User: The target is a self-protective colicin-like immunity protein from Oxalobacteraceae.

Target sequence: MSEKLLRFVEEFLATESNAEVFADEFIKRWKKEGASGLALSDNPQLSEVLSSTFCLADMYNPDADRESYELDEHKLRVEIRKLIDGILLRSSA

Starting antibody Fv, numbered sequentially along each chain: VH: QVQLVQSGSELKKPGASVKVSCKASGYTITHYFMNWVRQAPGQGLEWMGWILQLLDKLTYAQGFTGRFVFSLDTSVSTAYLQISSLKAEDTAVYYCARGGGPDGSRGGHLSALDVWGQGTTVTVSS VL: DIQMTQSPSTLSASVGDRVTITCRASQSVGGRLAWYQQKPGKAPKLLIYKVSTLHSGVPSRFSGSGSGTEFTLTISSLQPDDFATYYCQQGKNSPVTFGQGTKLEIK

Modelled complex:
Amino acid sequence: MSEKLLRFVEEFLATESNAEVFADEFIKRWKKEGASGLALSDNPQLSEVLSSTFCLADMYNPDADRESYELDEHKLRVEIRKLIDGILLRSSA
Amino acid sequence: QVQLVQSGSELKKPGASVKVSCKASGYTITHYFMNWVRQAPGQGLEWMGWILQLLDKLTYAQGFTGRFVFSLDTSVSTAYLQISSLKAEDTAVYYCARGGGPDGSRGGHLSALDVWGQGTTVTVSS
Amino acid sequence: DIQMTQSPSTLSASVGDRVTITCRASQSVGGRLAWYQQKPGKAPKLLIYKVSTLHSGVPSRFSGSGSGTEFTLTISSLQPDDFATYYCQQGKNSPVTFGQGTKLEIK
Repeated sequence: MSEKLLRFVEEFLATESNAEVFADEFIKRWKKEGASGLALSDNPQLSEVLSSTFCLADMYNPDADRESYELDEHKLRVEIRKLIDGILLRSSA
Repeated sequence: QVQLVQSGSELKKPGASVKVSCKASGYTITHYFMNWVRQAPGQGLEWMGWILQLLDKLTYAQGFTGRFVFSLDTSVSTAYLQISSLKAEDTAVYYCARGGGPDGSRGGHLSALDVWGQGTTVTVSS
Repeated sequence: DIQMTQSPSTLSASVGDRVTITCRASQSVGGRLAWYQQKPGKAPKLLIYKVSTLHSGVPSRFSGSGSGTEFTLTISSLQPDDFATYYCQQGKNSPVTFGQGTKLEIK
């Protein structure tokens, strides 16, 4: 179960922690779990949240010359909040 | 084992079309950027763009926005490159390559092509 | 576009030598720099990403360094299996661009 990874994401959203450090560490942890086969046993909602967060984190770019599809810190946080609210609130109902 | 296996070599005449396949195994094809890279005979590597099914996004490099089409069929875990109206200068080896390295960093989708297909040679001659 | 220029274009060396290949970018690539090895008739193989991170299964004799616009690939003790063409690649900005390649020939 990747519940520890979800808590890591929730902690990032709840704090002013460094987005660059978060993005790099999330990608590392997510890929490690995928390589071990752990992610294959996650429930579908958790799996969707984490895999989509990976794509968002991979597209985070703090530089001003970022591509139009890339995210600054504000957009990264907004998109992750939308993702969690849209998927996990549906399951908590 | 993560693997990309491409379709075999193609010999075509100018004006024809070709569709190169790239079958993924050992990972979920929709969750990673799939890049296409061209290598003309005796030349270096040229990035053509990528497709990411999870977010329904794709990008073509300048010069590949017309006759080149990327697609995916998730039911068979296969990416495709279609080239229409083939020209002699399209003669090259075409590679598919997965973006996003195993222990990653941001932007790995462009800077860590960690798994490559074996290449498909497309030869266009009259 | 960010242009990537490698030097030298061709390098001849003996087994056991320390060799260095240089890659220069026309503007900063912010750590999004990778190195690939390609043997004739084969696909490129990722060696190093994030400038200096060794990809899994790559021998420890390979290393990368640099920052900003200047980067190096070093092979500390050249082995017969290391003759190939080497490419650097930036992933900072679209389009992704590669260096023109460095052919490493073993004497």

Advisor: All structures and binding outcomes here are computed predictions, not measurements.

User: Would VL N93->D hurt how this binder sticks to the target?

Advisor: Yes, it's predicted to hurt. N93 grazes target D65 and E67, and with aspartate no reliable pose emerges. Those acidic neighbours probably repel the added negative charge.

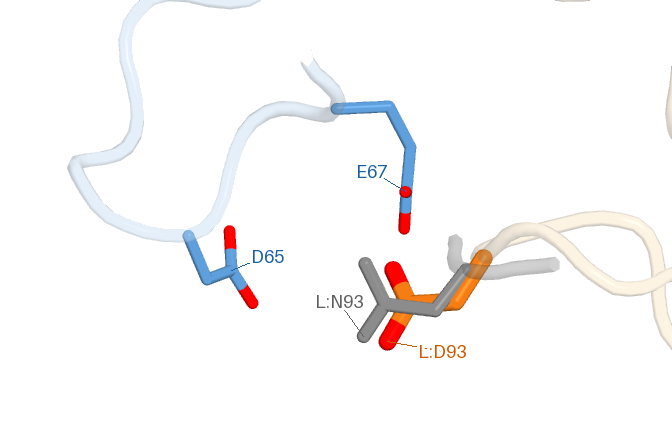
VL N93->D beside target D65 and E67, with the old side chain gray, the new orange and target residues blue. Dashes in these pictures mark polar contacts in a single prediction; a bond that most other predictions lack is treated as absent in the text.

User: Tell me whether VH G100->Y affects binding.

Advisor: It doesn't appear to in the prediction. Neither residue makes lasting target contact from this CDR-H3 position, so the ring seems to add nothing.

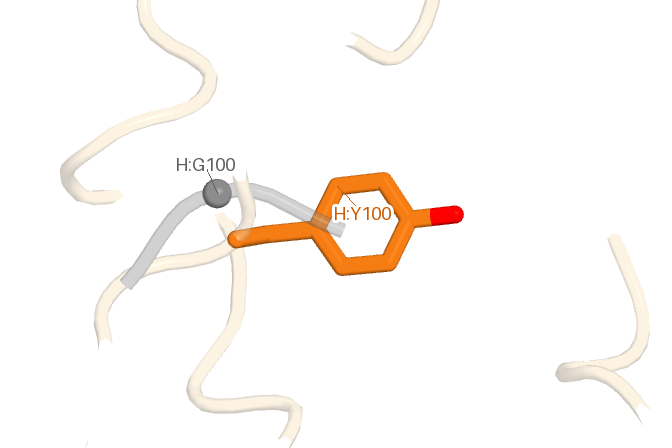
VH G100->Y, with no target residue near enough to draw.

User: Will VH F33->R let the binder engage more strongly?

Advisor: No, less strongly, by prediction. F33 in CDR-H1 rests against target M59, whereas the arginine variant finds no convincing pose. A charged group likely suits that greasy methionine poorly.

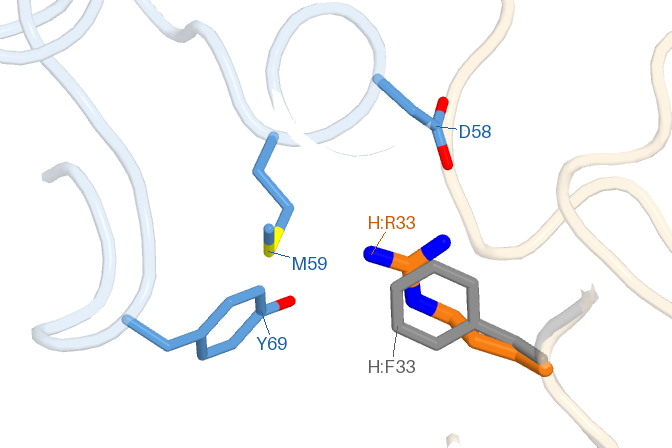
VH F33->R on the earlier pose, with target D58, M59 and Y69.

User: Would VH G104->S+G108->R hurt?

Advisor: No, the prediction shows no real effect. In CDR-H3, position 104 goes from brushing target I27 and K31 to brushing D58, while 108 trades a backbone hydrogen bond to D58 for a glancing touch on Y69. The pose shifts and other bonds to D58 go, but VH H31 gains packing on target C55 and VH F33 on Y69, perhaps compensating.

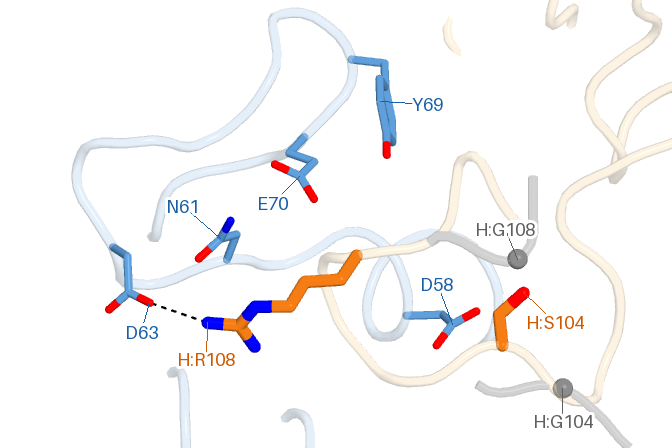
VH G104->S+G108->R, with target D58, Y69 and neighbours.

User: Tell me whether VH T30->I affects binding.

Advisor: It seems to: predicted binding improves, making this the running best. Neither residue holds the target, but VH H31, Y32 and L54 gain packing on target W30, F54 and S51, respectively. Isoleucine may help indirectly by settling CDR-H1.

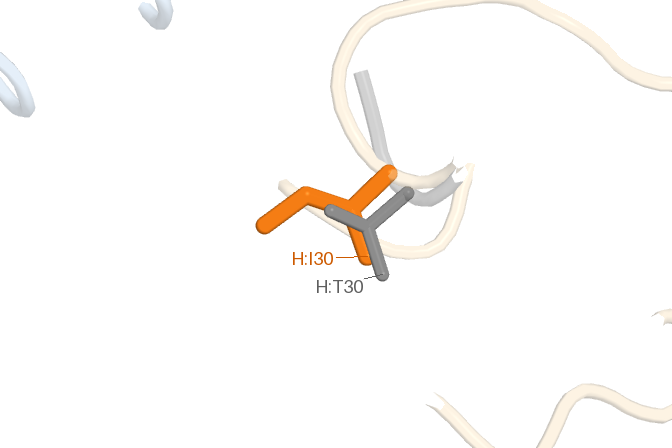
VH T30->I, with no target residue close enough to show.

User: Will VL P95->R let it engage more strongly?

Advisor: Yes, it's expected to, and the mutation is kept. This CDR-L3 position makes no stable contact either way, but the pose moves. VH H31 leaves target W30 for S52 and C55, hydrogen-bonding to S52, while VH Y32 and F33 lose packing on target F54 and M59. These exchanges don't clearly explain the gain.

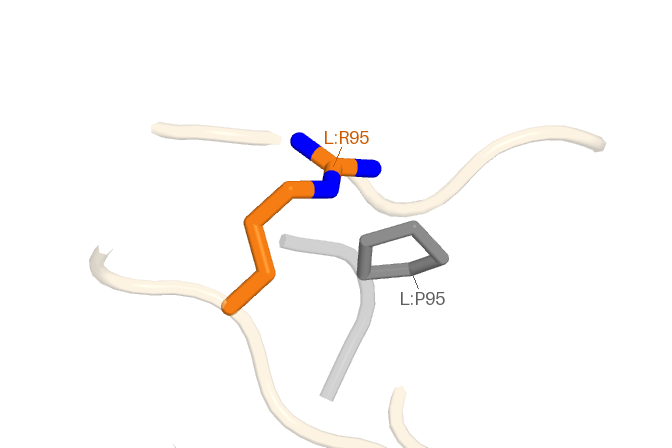
VL P95->R, with no target residue within drawing range.

User: Would VL S94->T hurt?

Advisor: No, likely no real effect on modelled binding, so serine stays. Threonine keeps the packing on target Y69 but loses the hydrogen bonds to E67, suggesting those are dispensable.

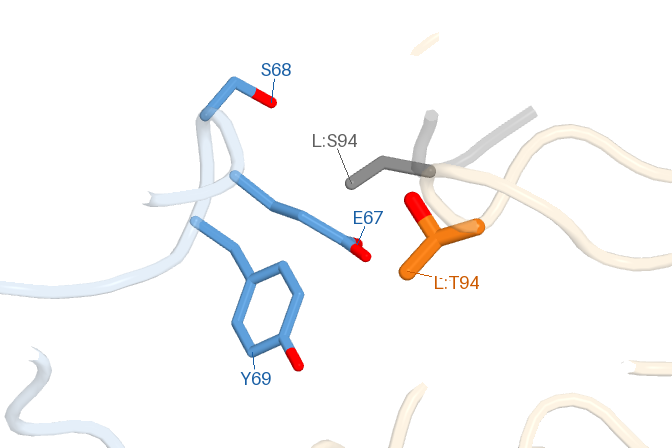
VL S94->T, with target E67, S68 and Y69.

User: Tell me whether VH F33->V+L54->I affects binding.

Advisor: It seems to: predicted binding weakens sharply. F33 now lies against target Y69, a contact the smaller valine loses. In CDR-H2, I54 keeps leucine's contacts with target C55 and L56 and adds S52. Elsewhere, VH P102 lets go of target F54, C55 and D58. Losing the ring is a plausible cause, though neither mutation is isolated.

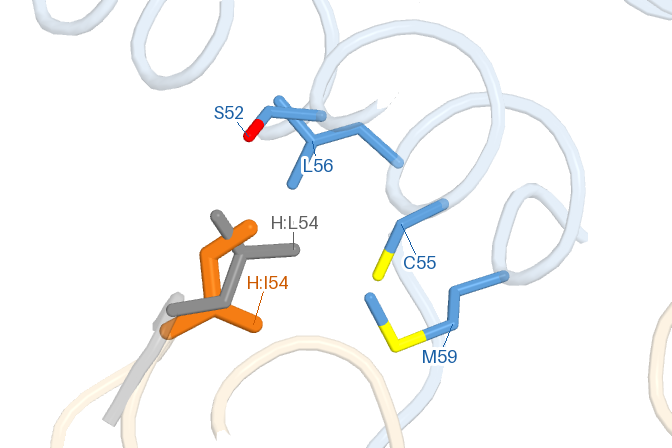
VH L54->I, with target S52, C55, L56 and M59.

User: Will VH L52->P+P102->N+S105->N+R106->Y let it engage more strongly?

Advisor: No, far less strongly in the prediction, with no dependable pose. L52 packs against target M59, P102 against F54, C55 and D58, and the S105 backbone bonds to D58. R106 forms salt bridges with target E20 and D24, which tyrosine cannot replace. Any of these changes could contribute.

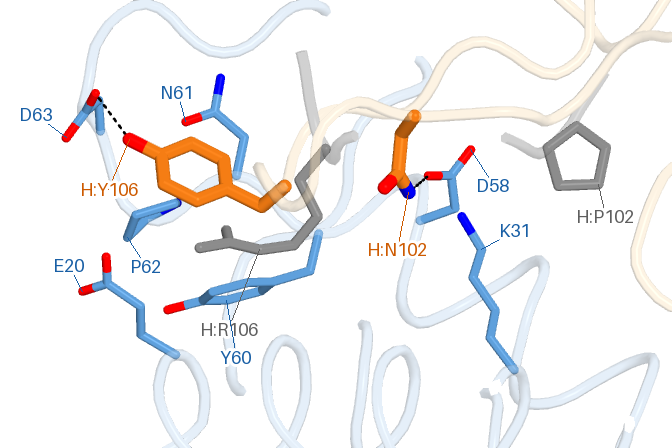
VH R106->Y+P102->N, with target E20, K31, D58, Y60 and neighbours.

User: Would VH H109->D hurt?

Advisor: No, computed binding is about level, and histidine stays. H109 in CDR-H3 hydrogen-bonds to target D58, while aspartate makes no lasting contact, so that bond appears optional.

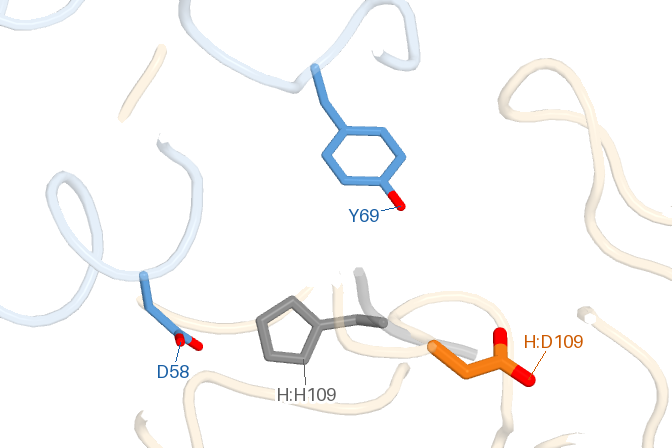
VH H109->D, with target D58 and Y69.

User: Tell me whether VH K57->Q+A112->S affects binding.

Advisor: It seems to: modelled binding improves, and both join the running best. K57 in CDR-H2 leans on target Y69, whereas glutamine only skims S68 and Y69. Position 112 has no firm contact either way. VH R106 gains packing on target E20 and VH H109 on M59, so the benefit may be indirect.

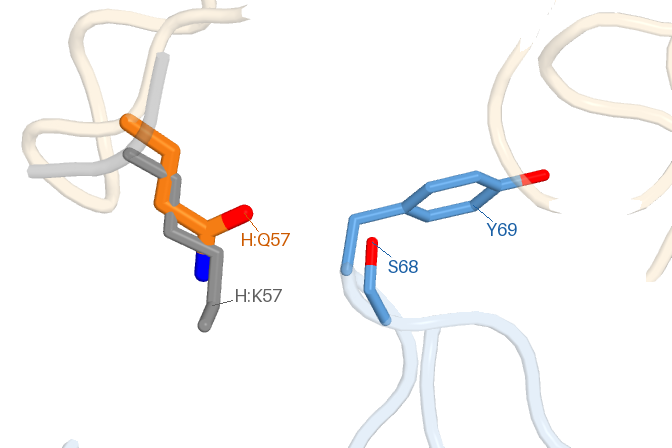
VH K57->Q, with target S68 and Y69.

User: Will VH F33->V+L55->Y+G101->D+L110->H let it engage more strongly?

Advisor: No, it's predicted to bind much more weakly, without a credible pose. F33 and L110 pack against target Y69, L55 meets E79, and G101 grazes D58. Stripping hydrophobic cover from Y69 could be costly, but the effects can't be separated.

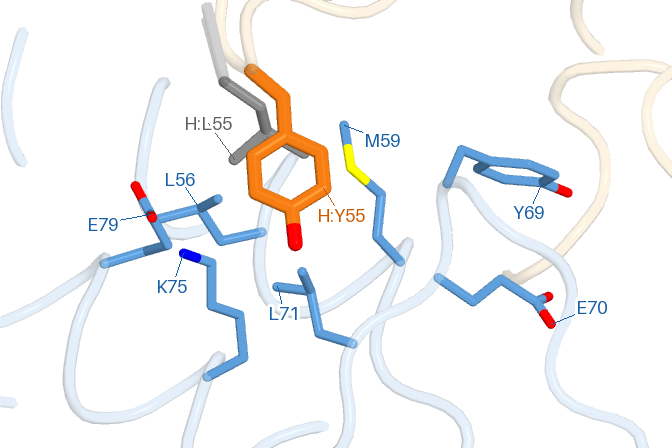
VH L55->Y, with target L56, M59, Y69, L71, E79 and neighbours.

User: Would VH L52->Y+L55->A hurt?

Advisor: Yes, it's predicted to hurt badly. Tyrosine still meets target M59, but alanine hardly reaches E79, where leucine packs. A new salt bridge from VH D56 to target K82 doesn't rescue it. The leucines may simply fit this surface better in size.

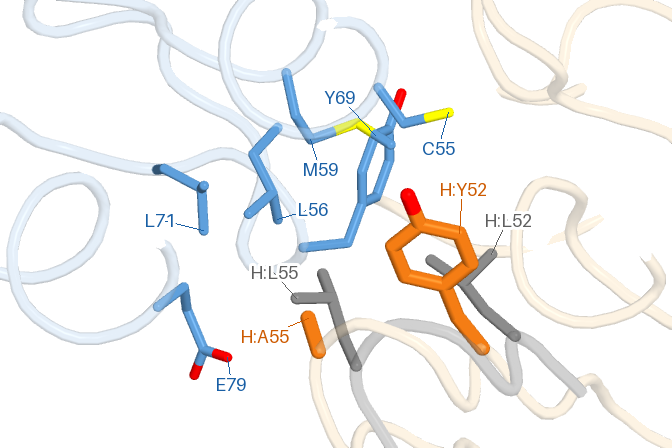
VH L52->Y+L55->A, with target M59, L71, E79 and neighbours.

User: Tell me whether VH I29->F+G101->E+S105->Q with VL R32->N affects binding.

Advisor: It seems to: predicted binding improves, and all are carried forward. Position 29 stays out of contact, 101 still grazes target D58, and 105 keeps its backbone bond to D58. In CDR-L1, N32 gives up arginine's salt bridges to target E67 and E70 and its hydrogen bond to Y69. Meanwhile VH F33 and L55 gain packing on target M59, and L55 on Y69 too. That may outweigh the losses, though no single mutation can be credited.

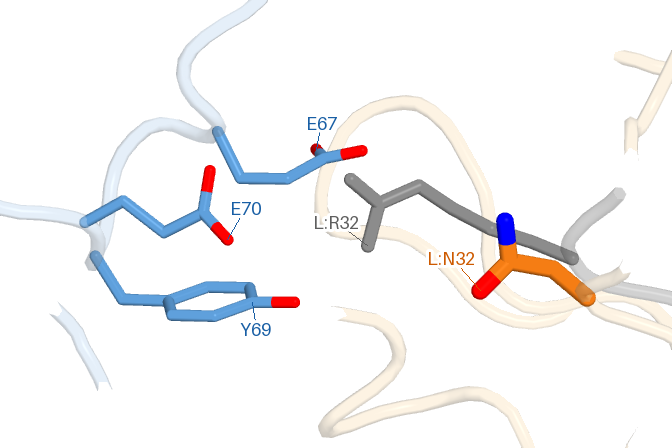
VL R32->N, with target E67, Y69 and E70.

User: Will VH Q57->I+D103->W+L110->M with VL S94->K let it engage more strongly?

Advisor: No, far less strongly, as modelled. I57 gains packing on target Y69, but M110 loses it, as do VH F33 and L55. W103 keeps a backbone bond to target K31 but drops the one to D58. K94 still meets Y69 but loses serine's hydrogen bonds to target E67 and S68. Disrupted packing around Y69 is one possible cause.

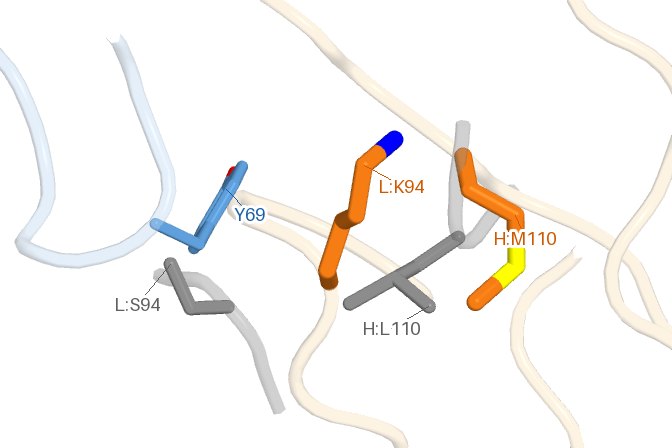
VL S94->K with VH L110->M, beside target Y69.

User: Which design is best overall?

Advisor: The running best, carrying VH I29->F+T30->I+K57->Q+G101->E+S105->Q+A112->S and VL R32->N+P95->R, is predicted to bind far better than the start.

Its sequence: VH: QVQLVQSGSELKKPGASVKVSCKASGYTFIHYFMNWVRQAPGQGLEWMGWILQLLDQLTYAQGFTGRFVFSLDTSVSTAYLQISSLKAEDTAVYYCARGGEPDGQRGGHLSSLDVWGQGTTVTVSS VL: DIQMTQSPSTLSASVGDRVTITCRASQSVGGNLAWYQQKPGKAPKLLIYKVSTLHSGVPSRFSGSGSGTEFTLTISSLQPDDFATYYCQQGKNSRVTFGQGTKLEIK

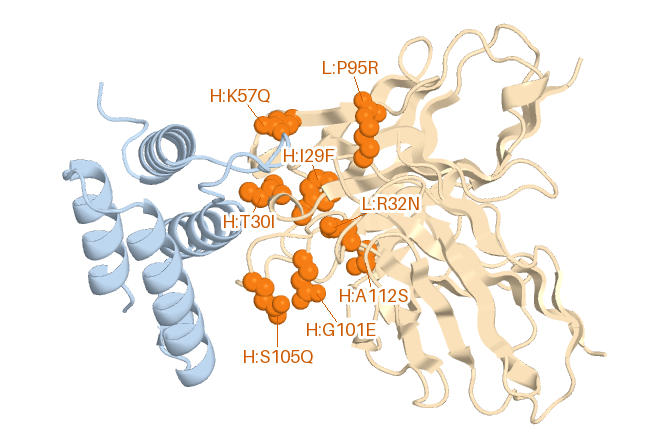
The final complex, with the target pale blue, the binder pale orange and changed side chains as orange spheres.

User: What does this target want from a binder?

Advisor: The predictions favor hydrophobic cover over target C55, L56, M59 and Y69, supplied by aromatic VH F33 and W50 and leucines at VH 52, 54, 55 and 110. VH H31 and P102 pack along the helix around target C55. The backbone of VH 103 to 106 hydrogen-bonds to target D58, while VH R106 offers positive charge to E20 and D24. Small, polar VL S94 meets the target's E67 to Y69 loop, though its bonds to E67 look optional.

They disfavor an acid at VL 93 and arginine at VH 33. Combinations that shrink VH F33 or replace those leucines or VH R106 also fare badly, with individual blame uncertain. Positions outside direct contact deserve attention too, since VH I30 and VL R95 each improve predicted binding.